Nanobody substitutions against a bacterial DUF3253 domain-containing protein

Target sequence: MSKASDAAPDVNIQEREIETRMLELLGQRSPGSSICPSDVARSLASEERAWRALMEPVRSTAESLARRGVVRVTQGTSDVDLSQPVKGPVRIRRGADWPE

Starting nanobody (VHH): QVQLQESGGGLVQAGGSLRLSCAASGNIDSDLPRGWYRQAPGKEREFVAGISFLGFTSYADSVKGRFTISRDNAKNTVYLQMNSLKPEDTAVYYCAVAEDDFWRGVSDVLYWGQGTQVTVSS

A model of the two together, with the target as the first chain:
């Protein structure tokens, strides 16, 4: 079964597009700045239904980047792990391995 | 200690305009969304308008087209321009800070201002 390890092509394309925008938005700001997942979603889609549908993909992308140290996901001053259920809003910040 | 200071409320005739301001001070992340809620006598506090740091806006249906929210991030200040005011807009208006821009209800608000009275006379 050669397909077990492959993700669907449109999921991979969407994730890369979200990642690119997330890094762009954070990179256009001072190093100490933060954004919320909806900033990313709303920059990709203007209609409310559309950007709300992007919220889970955006959170998943942030989780992946956080595992690589590229971003941090926080509530208040604390890092949180999005691979676990997390209640309430989160912020996305530059991580220790943020590309210069 | 975070403090939110509203100003600009008052008495105005129906059809008139007011501009509310809310300056944030203390240890508050300037990247957080800002918003306005209002509470009329005998009613629950309700969402009016919100704005993210990047400028994405949200409005309650009852105020769309009449109210405009804006922010000056350098001054850590949010504004609410209220045009075409109606007696139904009479309420105490509260400045709010949240961690995201969903604006679902009062439970999403991290910090509240003290409120400023807006009274619209017929």
């Amino acid at each position: 079964m050669s397909k077990a390890s492959d993700a669907a092509p449109d999921v991979n394309i969407q994730e890369r597009e979200i990642e690119t925008r997330m890094l762009e938005l954070l990179g256009q700001r001072s190093p100490g700045s933060s954004i919320c997942p909806s900033d990313v979603a709303r920059s990709l889609a203007s209609e409310e239904r559309a950007w709300r549908a992007l919220m889970e993909p955006v959170r998943s992308t942030a989780e992946s980047l956080a595992r690589r140290g590229v971003v941090r996901v926080t509530q208040g001053t604390s890092d949180v792990d999005l691979s676990q259920p997390v209640k309430g809003p989160v912020r996305i910040r530059r991580g220790a391995d943020w590309p210069e | 200690q975070v403090q939110l200071q509203e100003s600009g409320g008052g008495l105005v005739q129906a059809g008139g305009s007011l501009r509310l301001s809310c300056a944030a001070s203390g240890n508050i992340d300037s990247d957080l969304p800002r918003g306005w809620y209002r509470q009329a006598p005998g009613k629950e506090r309700e969402f009016v308008a919100g704005i993210s740091f990047l400028g994405f806006t949200s409005y309650a249906d009852s105020v769309k087209g009449r109210f405009t929210i804006s922010r000056d991030n350098a001054k850590n200040t949010v504004y609410l321009q209220m045009n075409s005011l109606k007696p139904e807009d009479t309420a105490v208006y509260y400045c709010a800070v949240a961690e995201d821009d969903f604006w679902r209800g009062v439970s999403d608000v991290l910090y509240w201002g003290q409120g400023t009275q807006v009274t619209v006379s017929s």

The site on this DUF3253 protein is rich in arginine. Helices supply L25, S38, D39, R42, S43, W51, R52 and M55, strands supply R91 and R93, and loops supply R29, S33, S34, C36, G76 and P89. The starting nanobody reaches it with all three CDR loops.

Numbering runs sequentially along each chain and follows no antibody scheme. All structures and binding effects here come from computation, not from experiment. Each round makes a substitution in the reference, the best design so far.

1. Would swapping the reference for the S52F variant improve predicted binding? No, it is a large setback. Binder S52 in CDR2 only grazes target D39, and with phenylalanine there, no reliable bound arrangement emerges. The position probably lacks room for an aromatic ring.

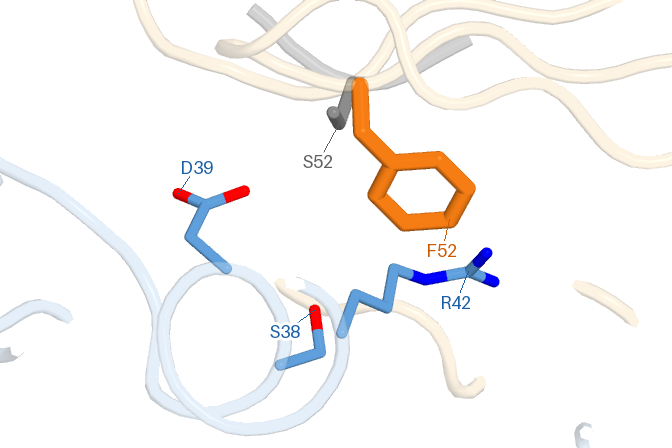
S52F beside target S38, D39 and R42, with the old side chain gray, the new one orange and target residues blue. Here and below, any dashes link polar atoms that lie close in one sampled model; only those that persist from model to model count as bonds in the text.

2. In which direction does T57A shift predicted affinity? Neither; it is likely unchanged. Binder T57 in CDR2 hydrogen-bonds to target R42 through its backbone, and alanine keeps that bond, which suggests the side chain matters little. The reference keeps threonine.

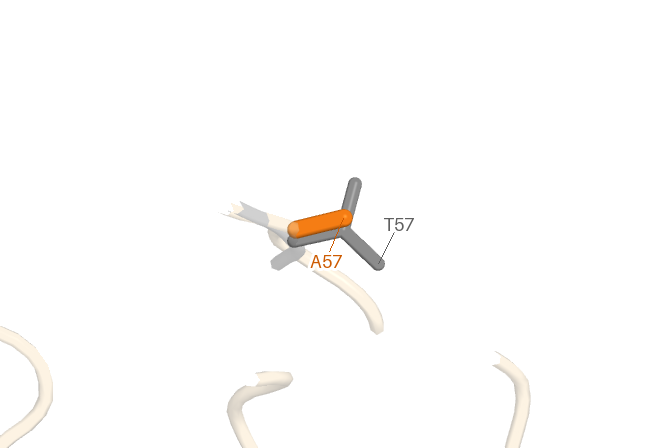
T57A, with no target residue near enough to be drawn.

3. Is modelled complex formation favoured or disfavoured by R104E? Neither; it is essentially unaffected. Binder R104 in CDR3 has no lasting target contact, whereas glutamate forms a salt bridge with target R52. Other contacts appear too, including binder P33 with target C36 and binder D100 with target S38. These additions bring no clear gain, and the substitution is not kept.

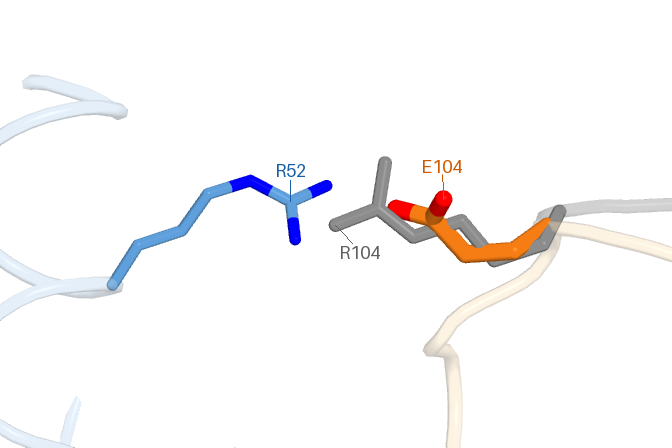
R104E beside target R52.

4. True or false: D100V is predicted to weaken binding. True, it becomes weaker. Binder D100 in CDR3 rests against target P89, and valine touches both P89 and C36. Since the extra packing does not help, the position may prefer a small polar or acidic group.

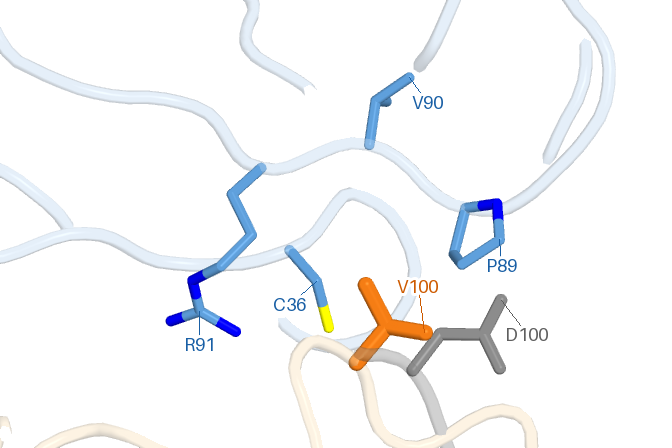
D100V with target C36, P89, V90 and R91.

5. Would replacing the reference with the D31K variant improve computed binding? No, it is a major setback. Binder D31 in CDR1 forms a salt bridge with target R29, lies against S33 and S34, and hydrogen-bonds to the S34 backbone, while its own backbone bonds to R91. The lysine variant yields no dependable complex, plausibly because a positive charge is repelled by these arginines.

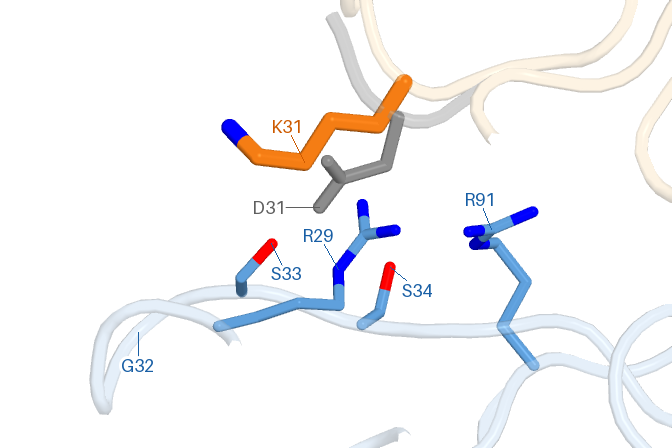
D31K with target R29, G32, S33, S34 and R91.

6. Predict the direction in which D31W shifts affinity. Downward; affinity is expected to drop. Tryptophan trades the aspartate's salt bridge and hydrogen bonds for packing against target Q28, R29 and I35. Binder D29 gains a salt bridge to target R29, but binder L32 and F53 lose their contacts with target R91 and R29, respectively. The bulky ring seems to unsettle its neighbours.

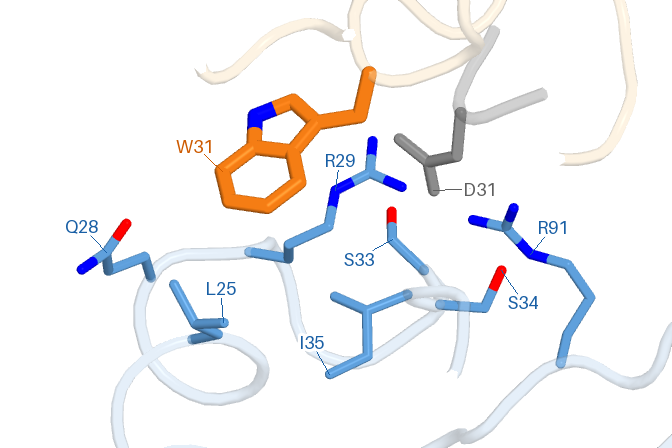
D31W among target Q28, R29, S33, S34, I35 and R91.

7. Does L54I favour or disfavour the predicted complex? It favours it, and the variant becomes the reference. Binder L54 in CDR2 touches target L25 and D39, while isoleucine here retains only D39. Binder S52 gains a hydrogen bond to target D39, binder P33 meets target C36, and binder D100 exchanges packing on target P89 for a hydrogen bond to S38. Branching closer to the backbone may seat the loops better.

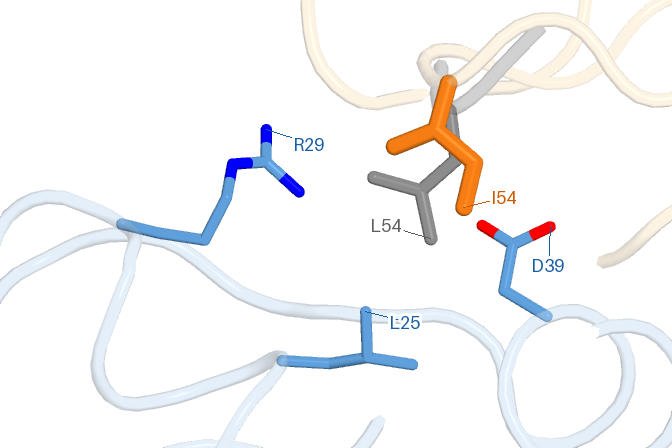
L54I with target L25, R29 and D39.

8. True or false: W103E makes the nanobody a weaker binder in the prediction. True, it weakens. Binder W103 in CDR3 only brushes target W51 and R52, and glutamate makes a salt bridge with R52. As in round 3, pairing with R52 brings no benefit. The contacts do not explain the loss, though tryptophan may help shape the loop.

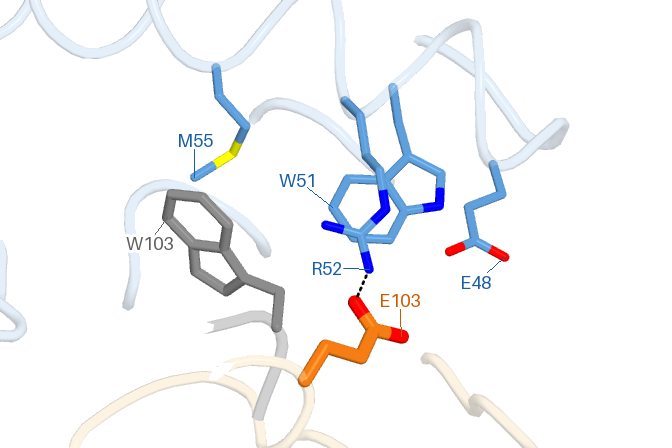
W103E with target E48, W51, R52 and M55.

9. Would trading the reference for the P33I variant improve predicted binding? Yes, it is an improvement, and the reference becomes L54I+P33I. Binder P33 in CDR1 sits against target C36, whereas isoleucine only skims C36 and R91. In CDR3, binder E99 and F102 gain contacts with target Q75 and R52, respectively. The benefit may be indirect, perhaps from lifting proline's constraint on the backbone.

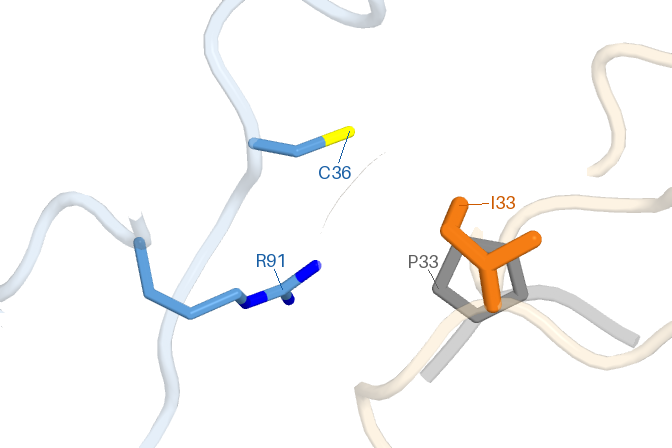
P33I beside target C36 and R91.

10. Which way does L110H move computed affinity? Downward; it likely drops. Neither leucine nor histidine at this binder CDR3 position holds a steady contact with the target, but binder E99 loses its contact with target Q75. Leucine may support the loop from outside the interface.

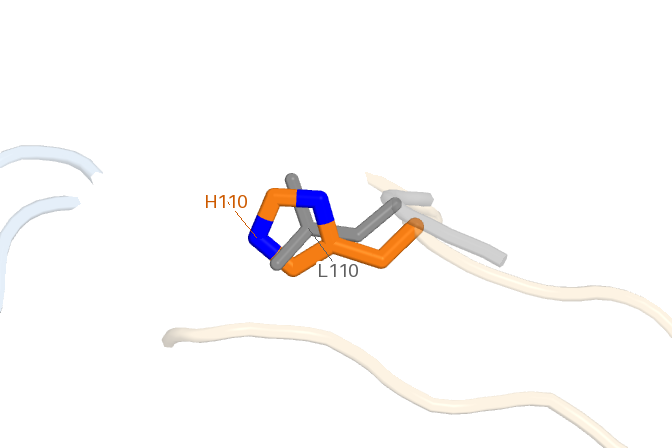
L110H, with no target residue close enough to be shown.

11. Is complex formation predicted to be favoured or disfavoured by F53G? Favoured, so the reference becomes L54I+P33I+F53G. Binder F53 in CDR2 leans on target R29. Glycine hardly reaches that arginine, but the adjacent binder I54 now packs against it. Removing the ring, or freeing the backbone, may let CDR2 settle more snugly.

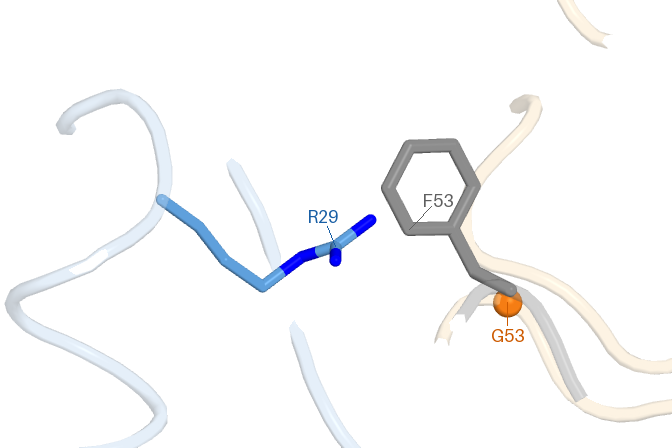
F53G beside target R29.

12. True or false: D101V weakens modelled binding. False; it barely shifts, and the reference stands. Binder D101 in CDR3 forms a salt bridge with target R42, while valine makes only glancing contact with S38 and R42. The bridge apparently adds little, perhaps because pairing charges costs them favourable interactions with water.

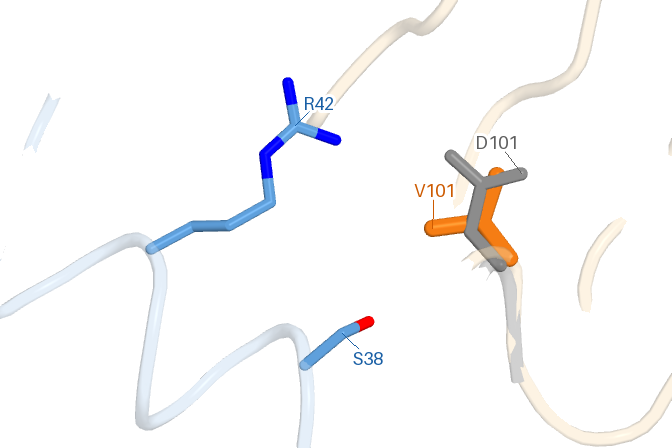
D101V with target S38 and R42.

13. Would the S58I variant improve on the reference's predicted binding? No, it is a lateral change. Binder S58 in CDR2 hydrogen-bonds to target R42. Isoleucine gives that up for faint contacts with R42, E48, W51 and R52, and binder F102 loses its packing against target R52. The serine's bond appears dispensable.

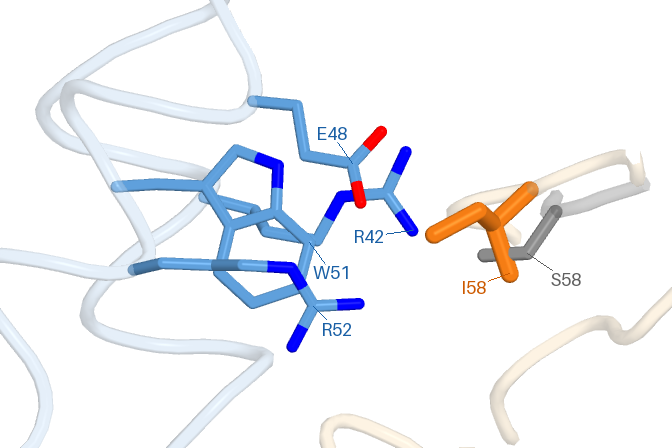
S58I with target R42, E48, W51 and R52.

14. Predict the direction in which L32Y shifts affinity. Neither direction; it is expected to stay about the same. Leucine and tyrosine at this binder CDR1 position both lie against target R91, and the ring and hydroxyl find no additional partner.

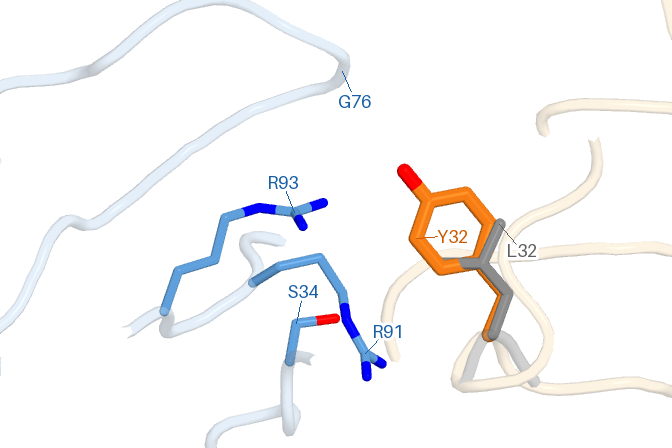
L32Y with target S34, G76, R91 and R93.

15. Is the computed complex favoured or disfavoured by D100Y? Strongly disfavoured. Binder D100 now nestles against target C36 and P89 and hydrogen-bonds to both the side chain and backbone of S38. With tyrosine, the nanobody cannot be placed confidently on the target. Together with D100V, this suggests a tight spot that suits a short polar side chain.

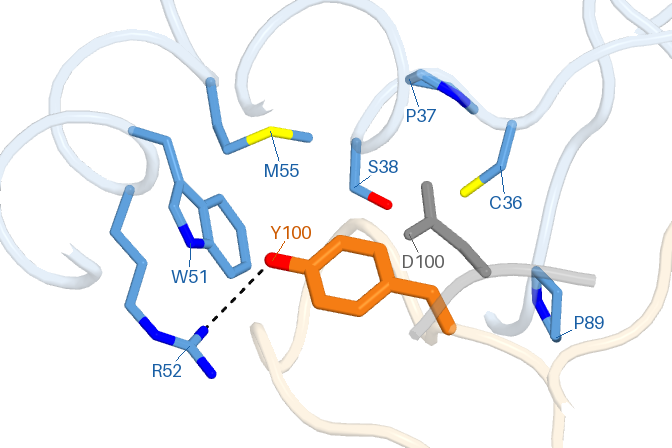
D100Y among target C36, P37, S38, W51, M55 and P89.

16. True or false: E99P lowers predicted binding strength. False; it hardly moves. Proline at this binder CDR3 position loses glutamate's hydrogen bond to the target G76 backbone, but keeps the packing against P89 and R91 and a backbone bond to R91. Elsewhere, binder S58 loses its bond to target R42, while target E48 gains a salt bridge with binder K64 and an unfavourably close neighbour in binder D61. The retained contacts may be the ones that matter.

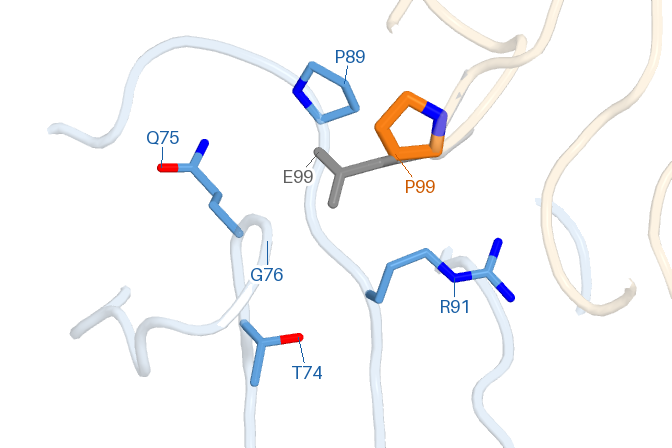
E99P with target T74, Q75, G76, P89 and R91.

17. Would adopting the T57S variant improve modelled binding? No, it is a sideways step. Serine at binder position 57 preserves the backbone hydrogen bond to target R42, as alanine does, which again points to a main-chain role.

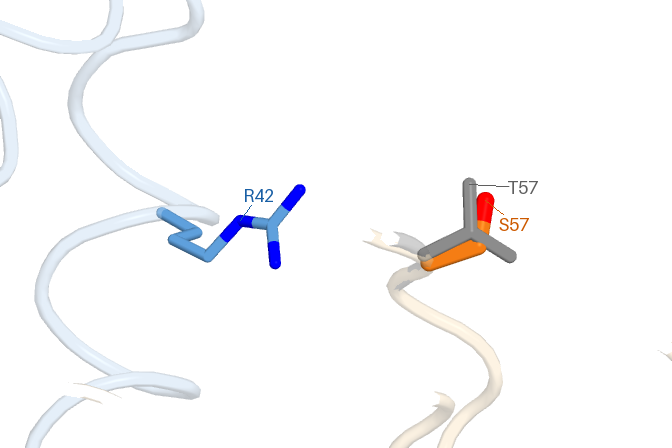
T57S beside target R42.

18. In which direction does D31Q shift predicted affinity? Neither; it is likely unchanged, and the reference stays. Glutamine loses the salt bridge to target R29 and the contacts with S33 and S34, but packs against R29 and keeps the backbone bond to R91. Binder D29 may compensate by gaining a hydrogen bond to target S34 and a salt bridge with R93. Position 31 therefore seems not to require a negative charge.

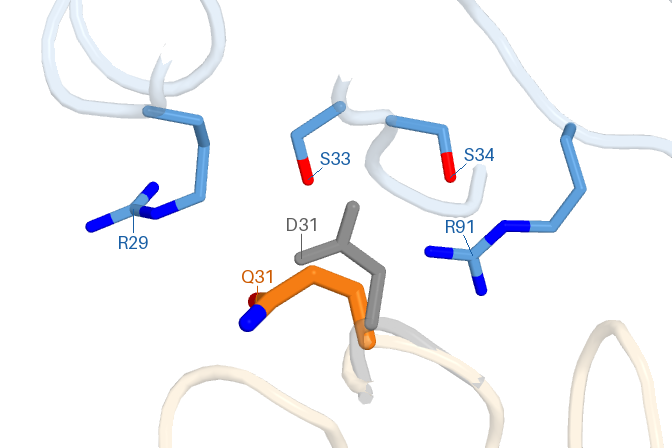
D31Q with target R29, S33, S34 and R91.

The best design overall is P33I+F53G+L54I, which has a confidently modelled interface and is predicted to bind far better than the starting nanobody.

Final sequence: QVQLQESGGGLVQAGGSLRLSCAASGNIDSDLIRGWYRQAPGKEREFVAGISGIGFTSYADSVKGRFTISRDNAKNTVYLQMNSLKPEDTAVYYCAVAEDDFWRGVSDVLYWGQGTQVTVSS

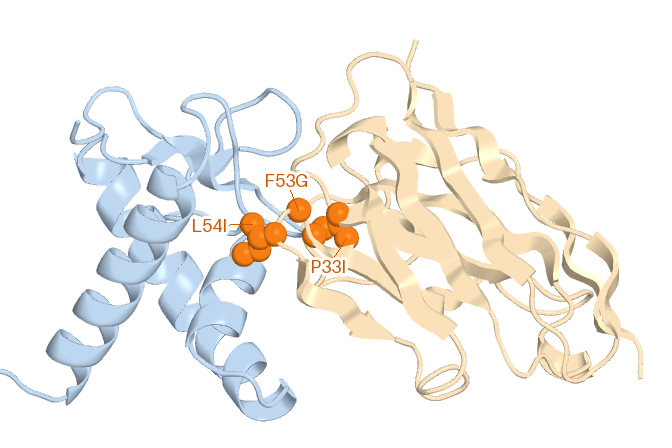
The whole final complex, with the target pale blue, the binder pale orange and side chains that differ from the start as orange spheres.

In the binder's CDR2, the predictions favour a compact tip: serine at 52 to hydrogen-bond with target D39, glycine at 53, and isoleucine at 54, which in the final complex meets target L25, R29 and D39. Binder F56, never varied, covers target D39, R42 and S43. Binder position 57 bonds through its backbone and accepts alanine or serine.

In CDR1, they favour isoleucine over proline at 33, aspartate or glutamine at 31 beside target R29, and leucine or tyrosine at 32 against target R91. In CDR3, they favour aspartate at 100 for bonding to target S38. They also favour retaining binder W103, which ends up against target G88 and P89, and binder L110, despite its lack of steady contact. Binder F102, also untested, covers target W51, R52 and M55, while binder positions 99 and 101 tolerate losing their charge.

The predictions argue against aromatic bulk at binder positions 31, 52 and 100, and against lysine at 31, valine at 100, glutamate at 103 and histidine at 110. Although the site is rich in arginine, new salt bridges to target R52 bring no predicted gain, and the favoured substitutions appear to work through the fit of the loops.